# Substitutions in a minibinder against an Rrf2 family transcriptional regulator

Target, from an Actinomycetes bacterium: MEIIRRRTDYGIRALMHMSLTKSETGIFGAREIAEARDVPEVYMQKVLHALAEEGLVQSHRGVFGGFSLLKKPEEITILQIMEVLQGPVAINKCVLKKDLCPRERECLIQEGWSKIQSSLLDFLGNVTLADLLADYAEQSVQIPASGSETQGQQLLGSSARSITLG

Starting binder: SPGYVFRFVLEFLKMLDDFFEDVQERVRRRAERDGSPDVKRYVDKMVKDFKKALKKAFKFLLRLTLEEA

Co-folded model of the target and the binder:
Amino acid sequence: MEIIRRRTDYGIRALMHMSLTKSETGIFGAREIAEARDVPEVYMQKVLHALAEEGLVQSHRGVFGGFSLLKKPEEITILQIMEVLQGPVAINKCVLKKDLCPRERECLIQEGWSKIQSSLLDFLGNVTLADLLADYAEQSVQIPASGSETQGQQLLGSSARSITLG
Amino acid sequence: SPGYVFRFVLEFLKMLDDFFEDVQERVRRRAERDGSPDVKRYVDKMVKDFKKALKKAFKFLLRLTLEEA
Repeated sequence: MEIIRRRTDYGIRALMHMSLTKSETGIFGAREIAEARDVPEVYMQKVLHALAEEGLVQSHRGVFGGFSLLKKPEEITILQIMEVLQGPVAINKCVLKKDLCPRERECLIQEGWSKIQSSLLDFLGNVTLADLLADYAEQSVQIPASGSETQGQQLLGSSARSITLG
Repeated sequence: SPGYVFRFVLEFLKMLDDFFEDVQERVRRRAERDGSPDVKRYVDKMVKDFKKALKKAFKFLLRLTLEEA
């Protein structure tokens, strides 16, 4: 079982690259992204076109064409990227078989798995590209040799959400 | 120093460990009571495979928050 599949991995890498890399036009070639992020170009082309089809990036035709971000990073969730590139996330379909709970009267396992899936989907639907970028920027300003208590307080400024299984 | 994504990952993994321990214990008791070792074996494998897959996905998300060498 893979929760984040290869297509989604490559798509998130591409979107991070386009967000982090300075560009005068904001337009990035598929080959440029593929080489920078160690992805086969043909596969990156497929990923970027899938993202464009669903309105996450804009495709630009021509000699100077390529791809640009169409939505703001805070408008792009990890769940949305997963659904575009790997399809609906249905973890309980992968782990539950019909013969595991033949009577359903005592299927606490199925109920518990449904709550786990809901909590995971809620997380993935509330983690944005902007959250990944903010955590990236936070790590870039920290010096690994000397942790600081002030740095920890800066990290608490993010939206906090707790996971509930009940 | 942990950010939002990192902190959530740690809390979610801890919650999952607690939940799976409870589920596996309930299944163990049911398997023993009913003489149904196949159900316990299936659930233990399912938990192991899911934990492995989830940790891999979270490692990927956290790695994205760090500059690649």

The 69-residue binder laid two helices against a largely helical site. The first ran along the target's Ile109, Trp113, Ile116 and Phe123 and reached Asp135. The second covered the target's Val95, its N-terminal Met1 to Ile4, and Ile12. All structures and binding effects here were computed, and none was measured.

## Glutamate 11 to arginine

The binder's Glu11, in the first helix, had no consistent contact with the target. Predicted affinity stayed about level with the starting design, which remained the running best. Arg11 found no partner either, probably explaining why the charge reversal mattered little.

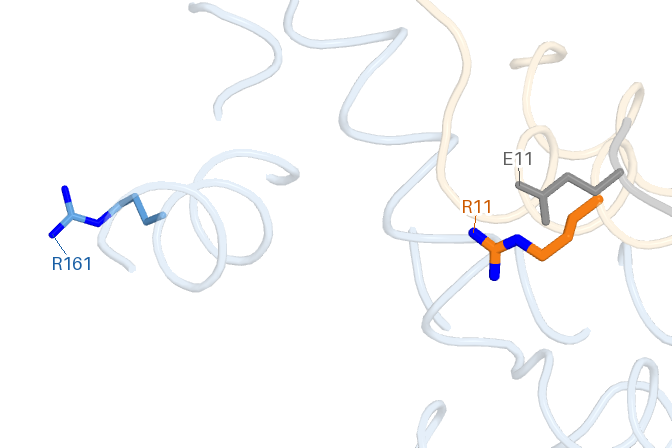
Glutamate 11 to arginine beside target Arg161, with the old side chain gray, the new one orange and target residues blue. Throughout, dashed lines are the polar contacts of just the one model drawn; the description keeps to bonds found in a majority of the models.

## Phenylalanine 60 to leucine

Phe60, in the binder's second helix, lay against the target's Ile4, Asp9 and Ile12. The mutant was a stronger predicted binder and became the running best. Leu60 kept target Ile4 and Asp9 but left Ile12, while binder Phe8 gained target Asn126 and Val127. A less bulky side chain may have let the helices settle better.

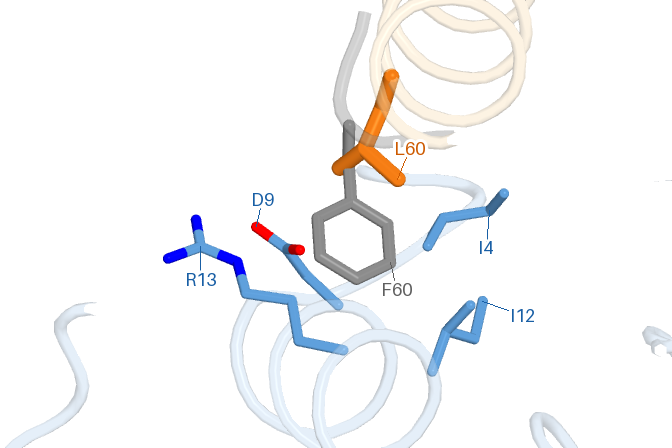
Phenylalanine 60 to leucine, with target Ile4, Asp9, Ile12 and Arg13.

## Serine 1 to alanine, leucine 61 to arginine

The binder's Ser1 had no regular partner, while Leu61, in the second helix, touched target Ile4 and Ile78. The predicted effect was strongly unfavorable, and the pair was dropped. The mutant could not be placed reliably on the target. Burying a charge against two isoleucines was the likelier cause, though neither substitution was tested alone.

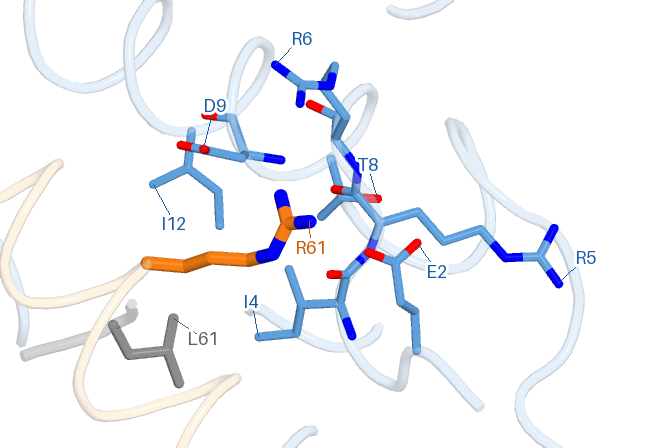
Leucine 61 to arginine, overlaid on the earlier pose, with target residues including Ile4, Arg5, Asp9 and Ile12.

## Alanine 53 to leucine, leucine 54 to tyrosine

In the binder's second helix, Ala53 touched target Met1 and Ile3, and Leu54 touched Ile3. The pair was expected to weaken binding and was set aside. Leu53 lost target Met1, Tyr54 added Leu120, and the binder shifted, its Phe20 and Val27 leaving target Ile116 and Ile109. Two larger neighbors may have crowded the target's N-terminus.

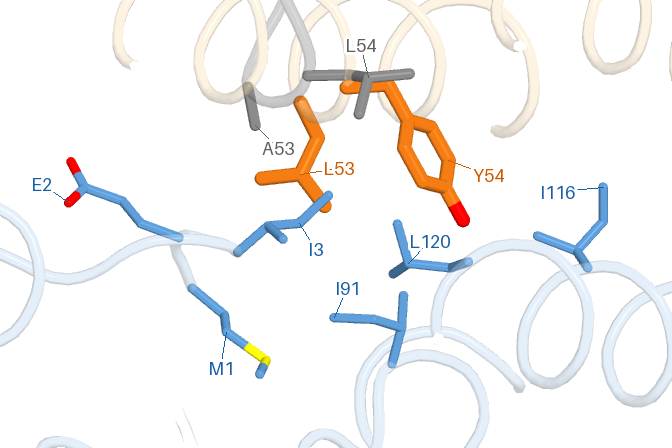
Alanine 53 to leucine and leucine 54 to tyrosine, with target Met1, Ile3 and Leu120.

## Tyrosine 4 to phenylalanine

The binder's Tyr4 rested on target Asp131 and hydrogen-bonded through its backbone to Asp135. The computed effect on binding was favorable, making this the running best. Phe4 kept both interactions, so the hydroxyl appeared dispensable, but the contacts did not explain the gain.

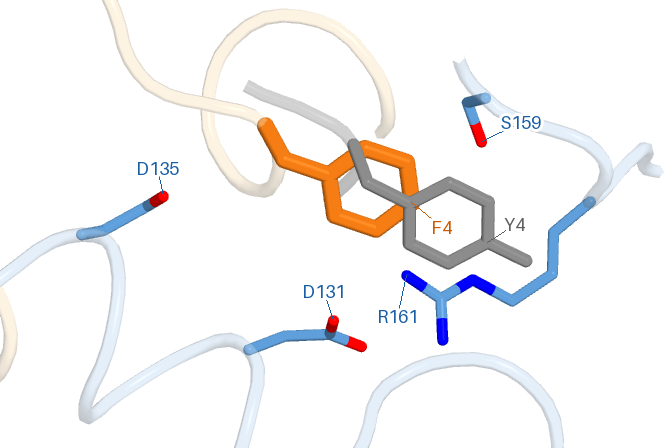
Tyrosine 4 to phenylalanine, with target Asp131 and Asp135.

## Phenylalanine 12 to leucine

Phe12, in the binder's first helix, covered target Ser119, Leu120 and Phe123. Predicted affinity was essentially retained, and the running best stood. Leu12 lost target Leu120, but binder Leu54 and Phe58 picked it up, perhaps compensating.

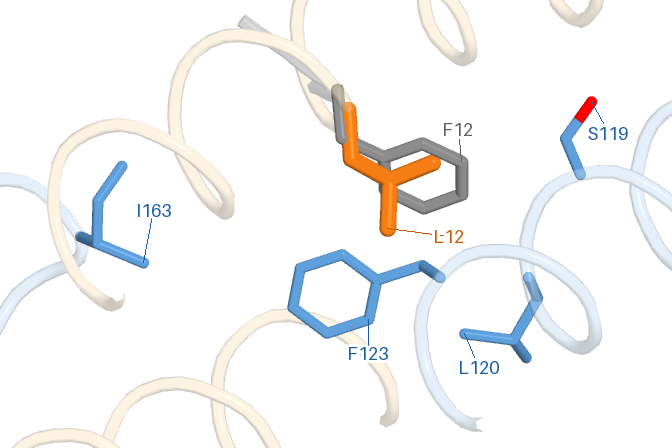
Phenylalanine 12 to leucine, with target Ser119, Leu120 and Phe123.

## Phenylalanine 19 to glutamine, methionine 46 to threonine

The binder's Phe19 touched target Gly112, Lys115, Ile116 and Leu165; Met46, on the other helix, touched Val95 and Trp113. This mutant was modelled as a stronger binder and became the running best. Gln19 hydrogen-bonded to target Ser119 and the Ile116 backbone, while Thr46 kept methionine's partners. Binder Arg26 also gained a salt bridge to target Glu111. An amide plausibly suited this partly polar surface, but the credit belonged to the pair.

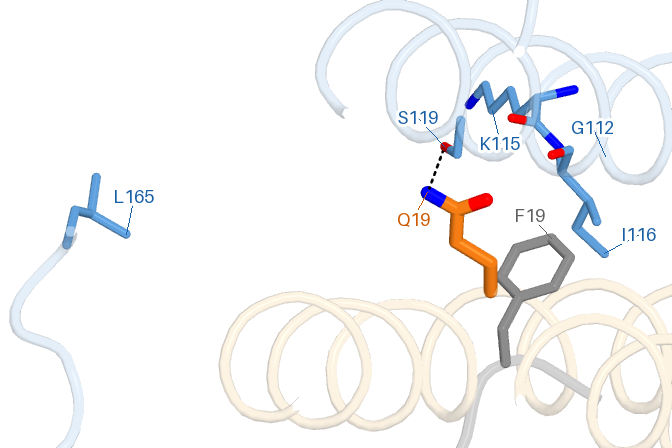
Phenylalanine 19 to glutamine, with target Lys115, Ile116 and Ser119.

## Tyrosine 42 to tryptophan, leucine 66 to glutamate

The binder's Tyr42 hydrogen-bonded to the backbone of target Val95 and Lys97 and touched Lys98 and Leu100. Leu66, in the binder's tail, grazed target Tyr136 and Gln139. The pair had no clear predicted effect and was not kept. Trp42 traded the hydrogen bonds for packing on target Val95, possibly an even exchange, and Glu66 stayed peripheral.

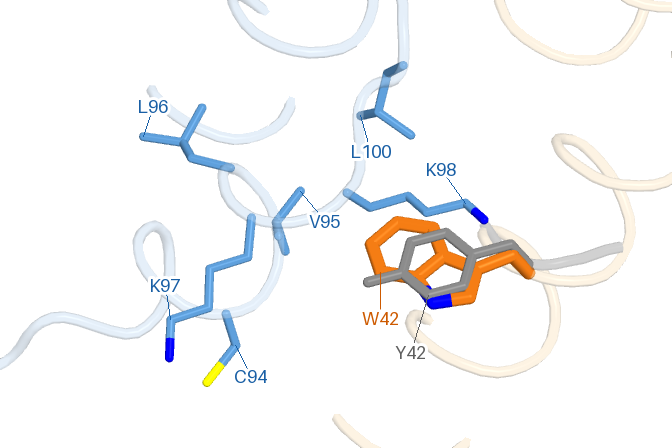
Tyrosine 42 to tryptophan, with target Val95, Lys97, Lys98 and Leu100.

## Arginine 26 to lysine, arginine 30 to lysine

These first-helix binder arginines formed salt bridges with target Glu111 and Glu104, respectively, and hydrogen bonds to the Leu108 and Leu100 backbones. The substitutions were expected to leave binding much as it was, and were not adopted. Lys30 preserved the bridge to target Glu104, but the other bridge and both hydrogen bonds disappeared, suggesting that those contributed little.

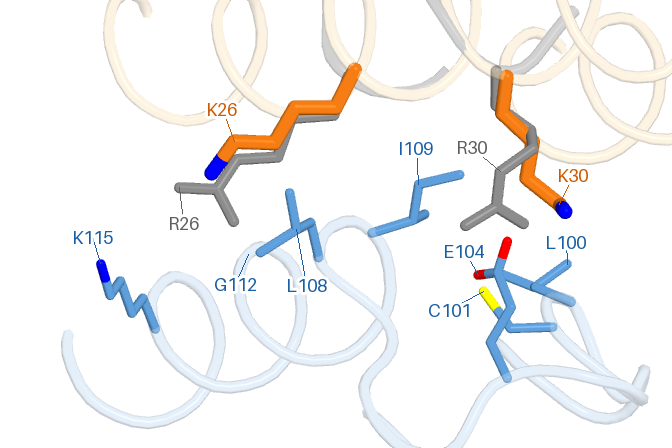
Arginines 26 and 30 to lysine, with target Leu100, Glu104 and Leu108.

## Leucine 60 to methionine, threonine 65 to valine

Late in the binder's second helix, Leu60 touched target Ile4 and Asp9, and Thr65 touched Leu132 and Asp135. The computed effect was unfavorable, so both stayed. The new side chains kept the same partners, although distant binder Gln19 and Arg26 lost hydrogen bonds to the target's backbone. The local contacts did not explain the decline or single out either substitution.

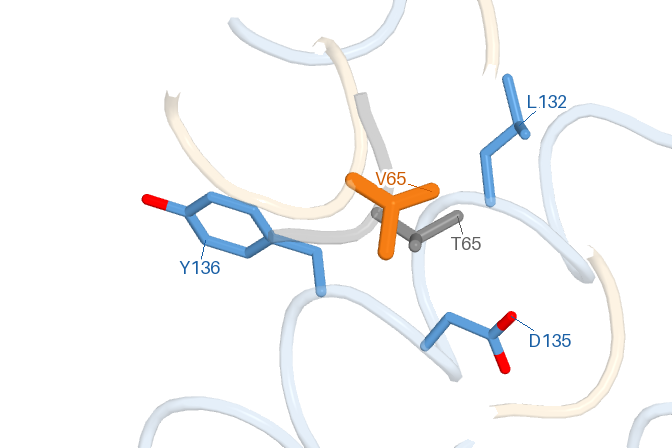
Threonine 65 to valine, with target Leu132, Asp135 and Tyr136.

## Lysine 55 to arginine

Lys55, in the binder's second helix, made no lasting target contact. Predicted affinity held about steady, leaving the running best unchanged. Arg55 carried the same charge and likewise stayed clear of the target.

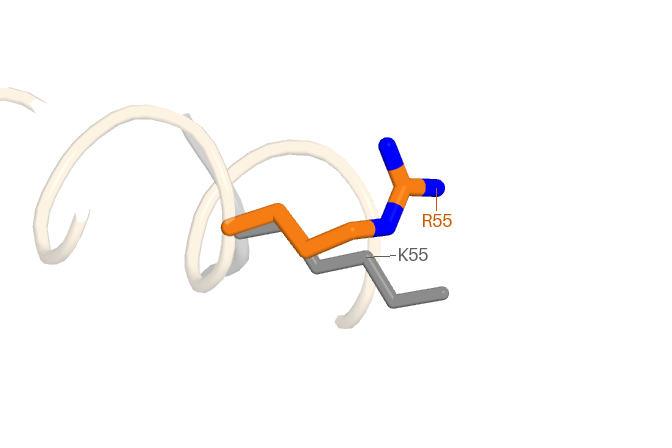
Lysine 55 to arginine, with no target residue near enough to draw.

## Serine 1 to glycine, methionine 15 to glutamine

The binder's Ser1 now brushed target Thr150 and Gln154, and Met15 brushed Ser119. The mutant was predicted to bind about equally well and was not carried forward. Neither replacement held a contact, and binder Gln19 lost its bond to the target's Ile116 backbone. These interactions were apparently marginal.

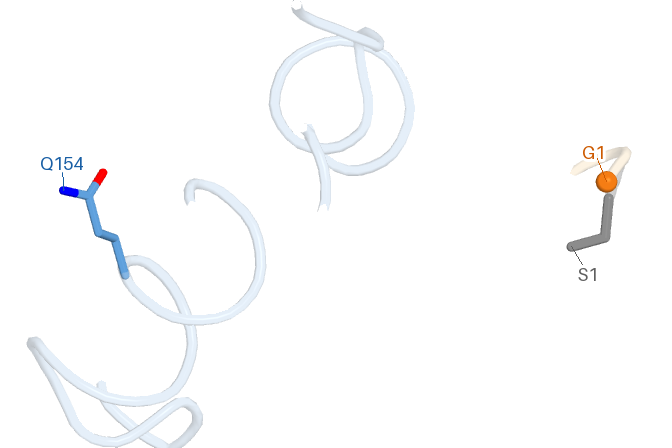
Serine 1 to glycine, with target Gln154.

## Valine 23 to leucine, phenylalanine 50 to valine

The binder's Val23 touched target Gly112 and Trp113. On the second helix, Phe50 spanned target Met1, Ile3, Ile91, Trp113, Ile116 and Leu120. The predicted effect was favorable, and the mutant became the running best. Leu23 lay on target Ile109 and Trp113, while Val50 kept only Met1 and Trp113. Redistributing bulk around that tryptophan may have improved the fit, though the substitutions were never separated.

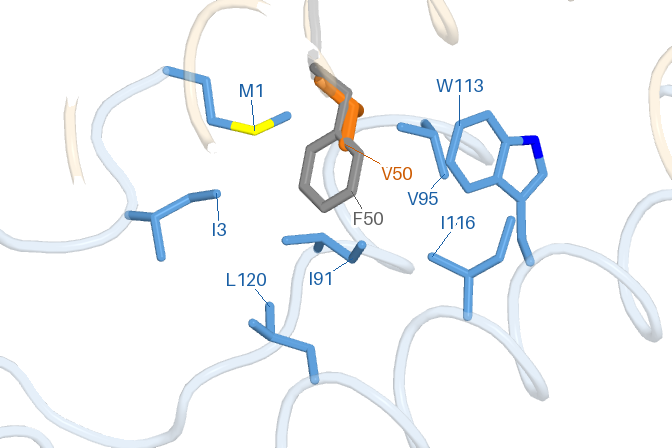
Phenylalanine 50 to valine, with target residues including Met1, Ile91, Trp113 and Ile116.

## Phenylalanine 8 to proline, leucine 66 to tyrosine

The binder's Phe8 sat on target Phe123, Asn126 and Val127, while Leu66 skimmed Tyr136 and Gln139. Binding was expected to remain similar, and the pair was not retained. Pro8 kept only target Phe123, and Tyr66 met Gln139 and Thr164. Proline usually disrupts helices, but may have been tolerated this near the first helix's start.

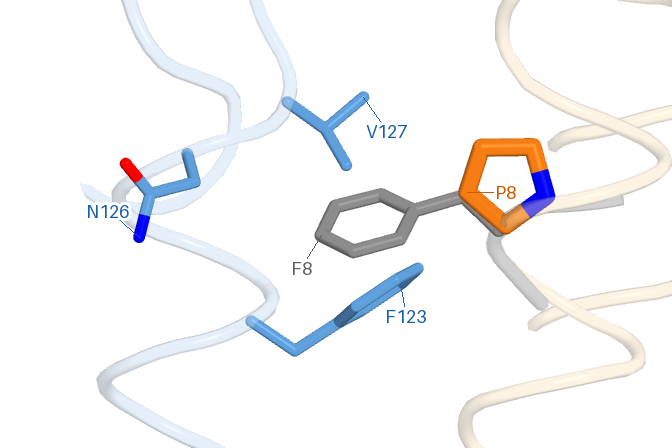
Phenylalanine 8 to proline, with target Phe123, Asn126 and Val127.

## Leucine 62 to phenylalanine

Leu62, in the binder's second helix, lacked a stable target partner. The computed effect was negligible, so leucine stayed. Phe62 reached Ile163 near the target's C-terminus, a contact that evidently added little.

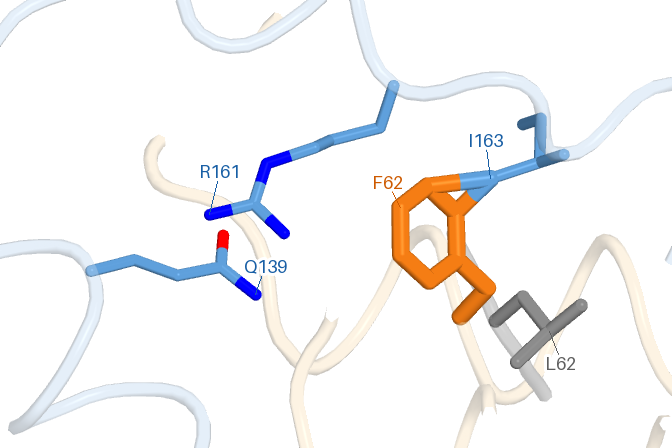
Leucine 62 to phenylalanine, with target Gln139, Arg161 and Ile163.

## Phenylalanine 6 to arginine, leucine 60 to valine

The binder's Phe6 only grazed target Asp135, and Leu60 touched Ile4 and Asp9. Predicted affinity was largely preserved, and the running best remained. Arg6 formed no salt bridge with target Asp135, while Val60 kept Asp9 but lost Ile4. Position 60 seemed to tolerate a shorter aliphatic side chain, at least in this pairing.

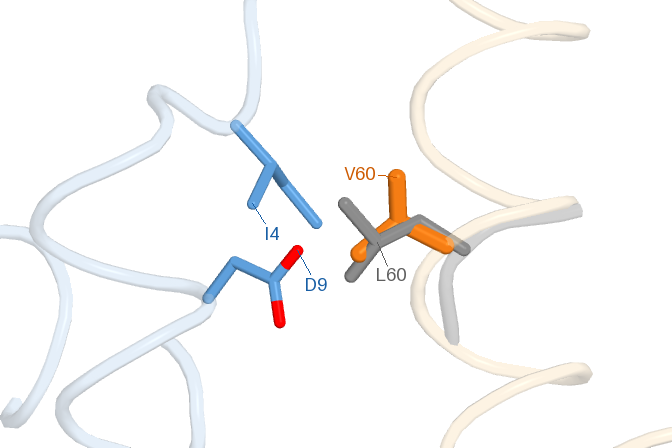
Leucine 60 to valine, with target Ile4 and Asp9.

## Leucine 66 to tyrosine

The binder's Leu66 lay lightly against target Tyr136 and Gln139. The mutant was a comparable predicted binder and was not adopted. Tyr66 rested on target Gln139. With glutamate also tolerated in an earlier pair, this position appeared permissive.

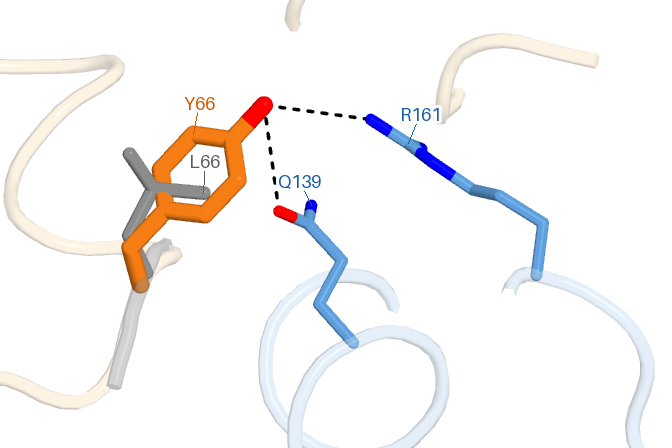
Leucine 66 to tyrosine, with target Gln139 and Arg161.

## The resulting design and the target's preferences

The best design overall carried Phe4, Gln19, Leu23, Thr46, Val50 and Leu60. It was predicted to bind far better than the starting design, with a confidently modelled interface.

Final binder: SPGFVFRFVLEFLKMLDDQFEDLQERVRRRAERDGSPDVKRYVDKTVKDVKKALKKAFKLLLRLTLEEA

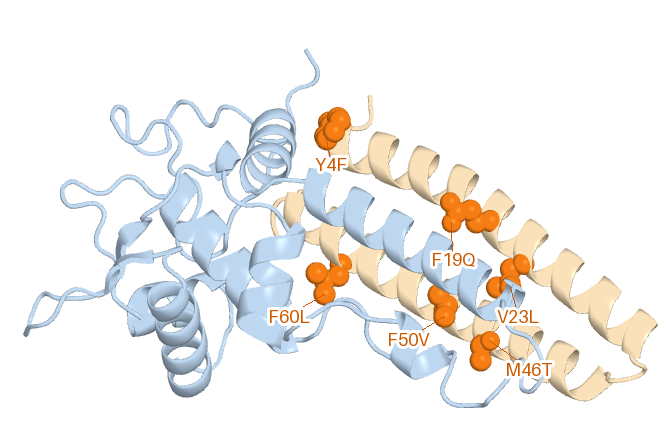
The final complex, with the target pale blue, the binder pale orange and the substituted side chains as orange spheres.

The predictions favored a hydrophobic face of moderate bulk. Binder Phe20, Leu23, Val27, Val43, Val47 and Val50 covered the target's Ile109, Trp113 and Ile116, while Phe8, Phe12 and Phe58 gathered around target Phe123. Binder Ala53, Leu54, Ala57, Leu60 and Leu61 held the target's N-terminal stretch, with leucine preferred to phenylalanine at 60.

Polar interactions bordered this face: binder Gln19, favored together with Thr46, bonded to target Ser119, and a positive residue at 30 paired with target Glu104. The backbone of binder Phe4 and Val5 bonded to target Asp135, with phenylalanine preferred to tyrosine at 4. Binder positions 11, 55, 62 and 66 offered little predicted gain.

The warnings all came from paired substitutions. The predictions argued most strongly against arginine at binder position 61, and also against enlarging 53 and 54 together or combining Met60 with Val65.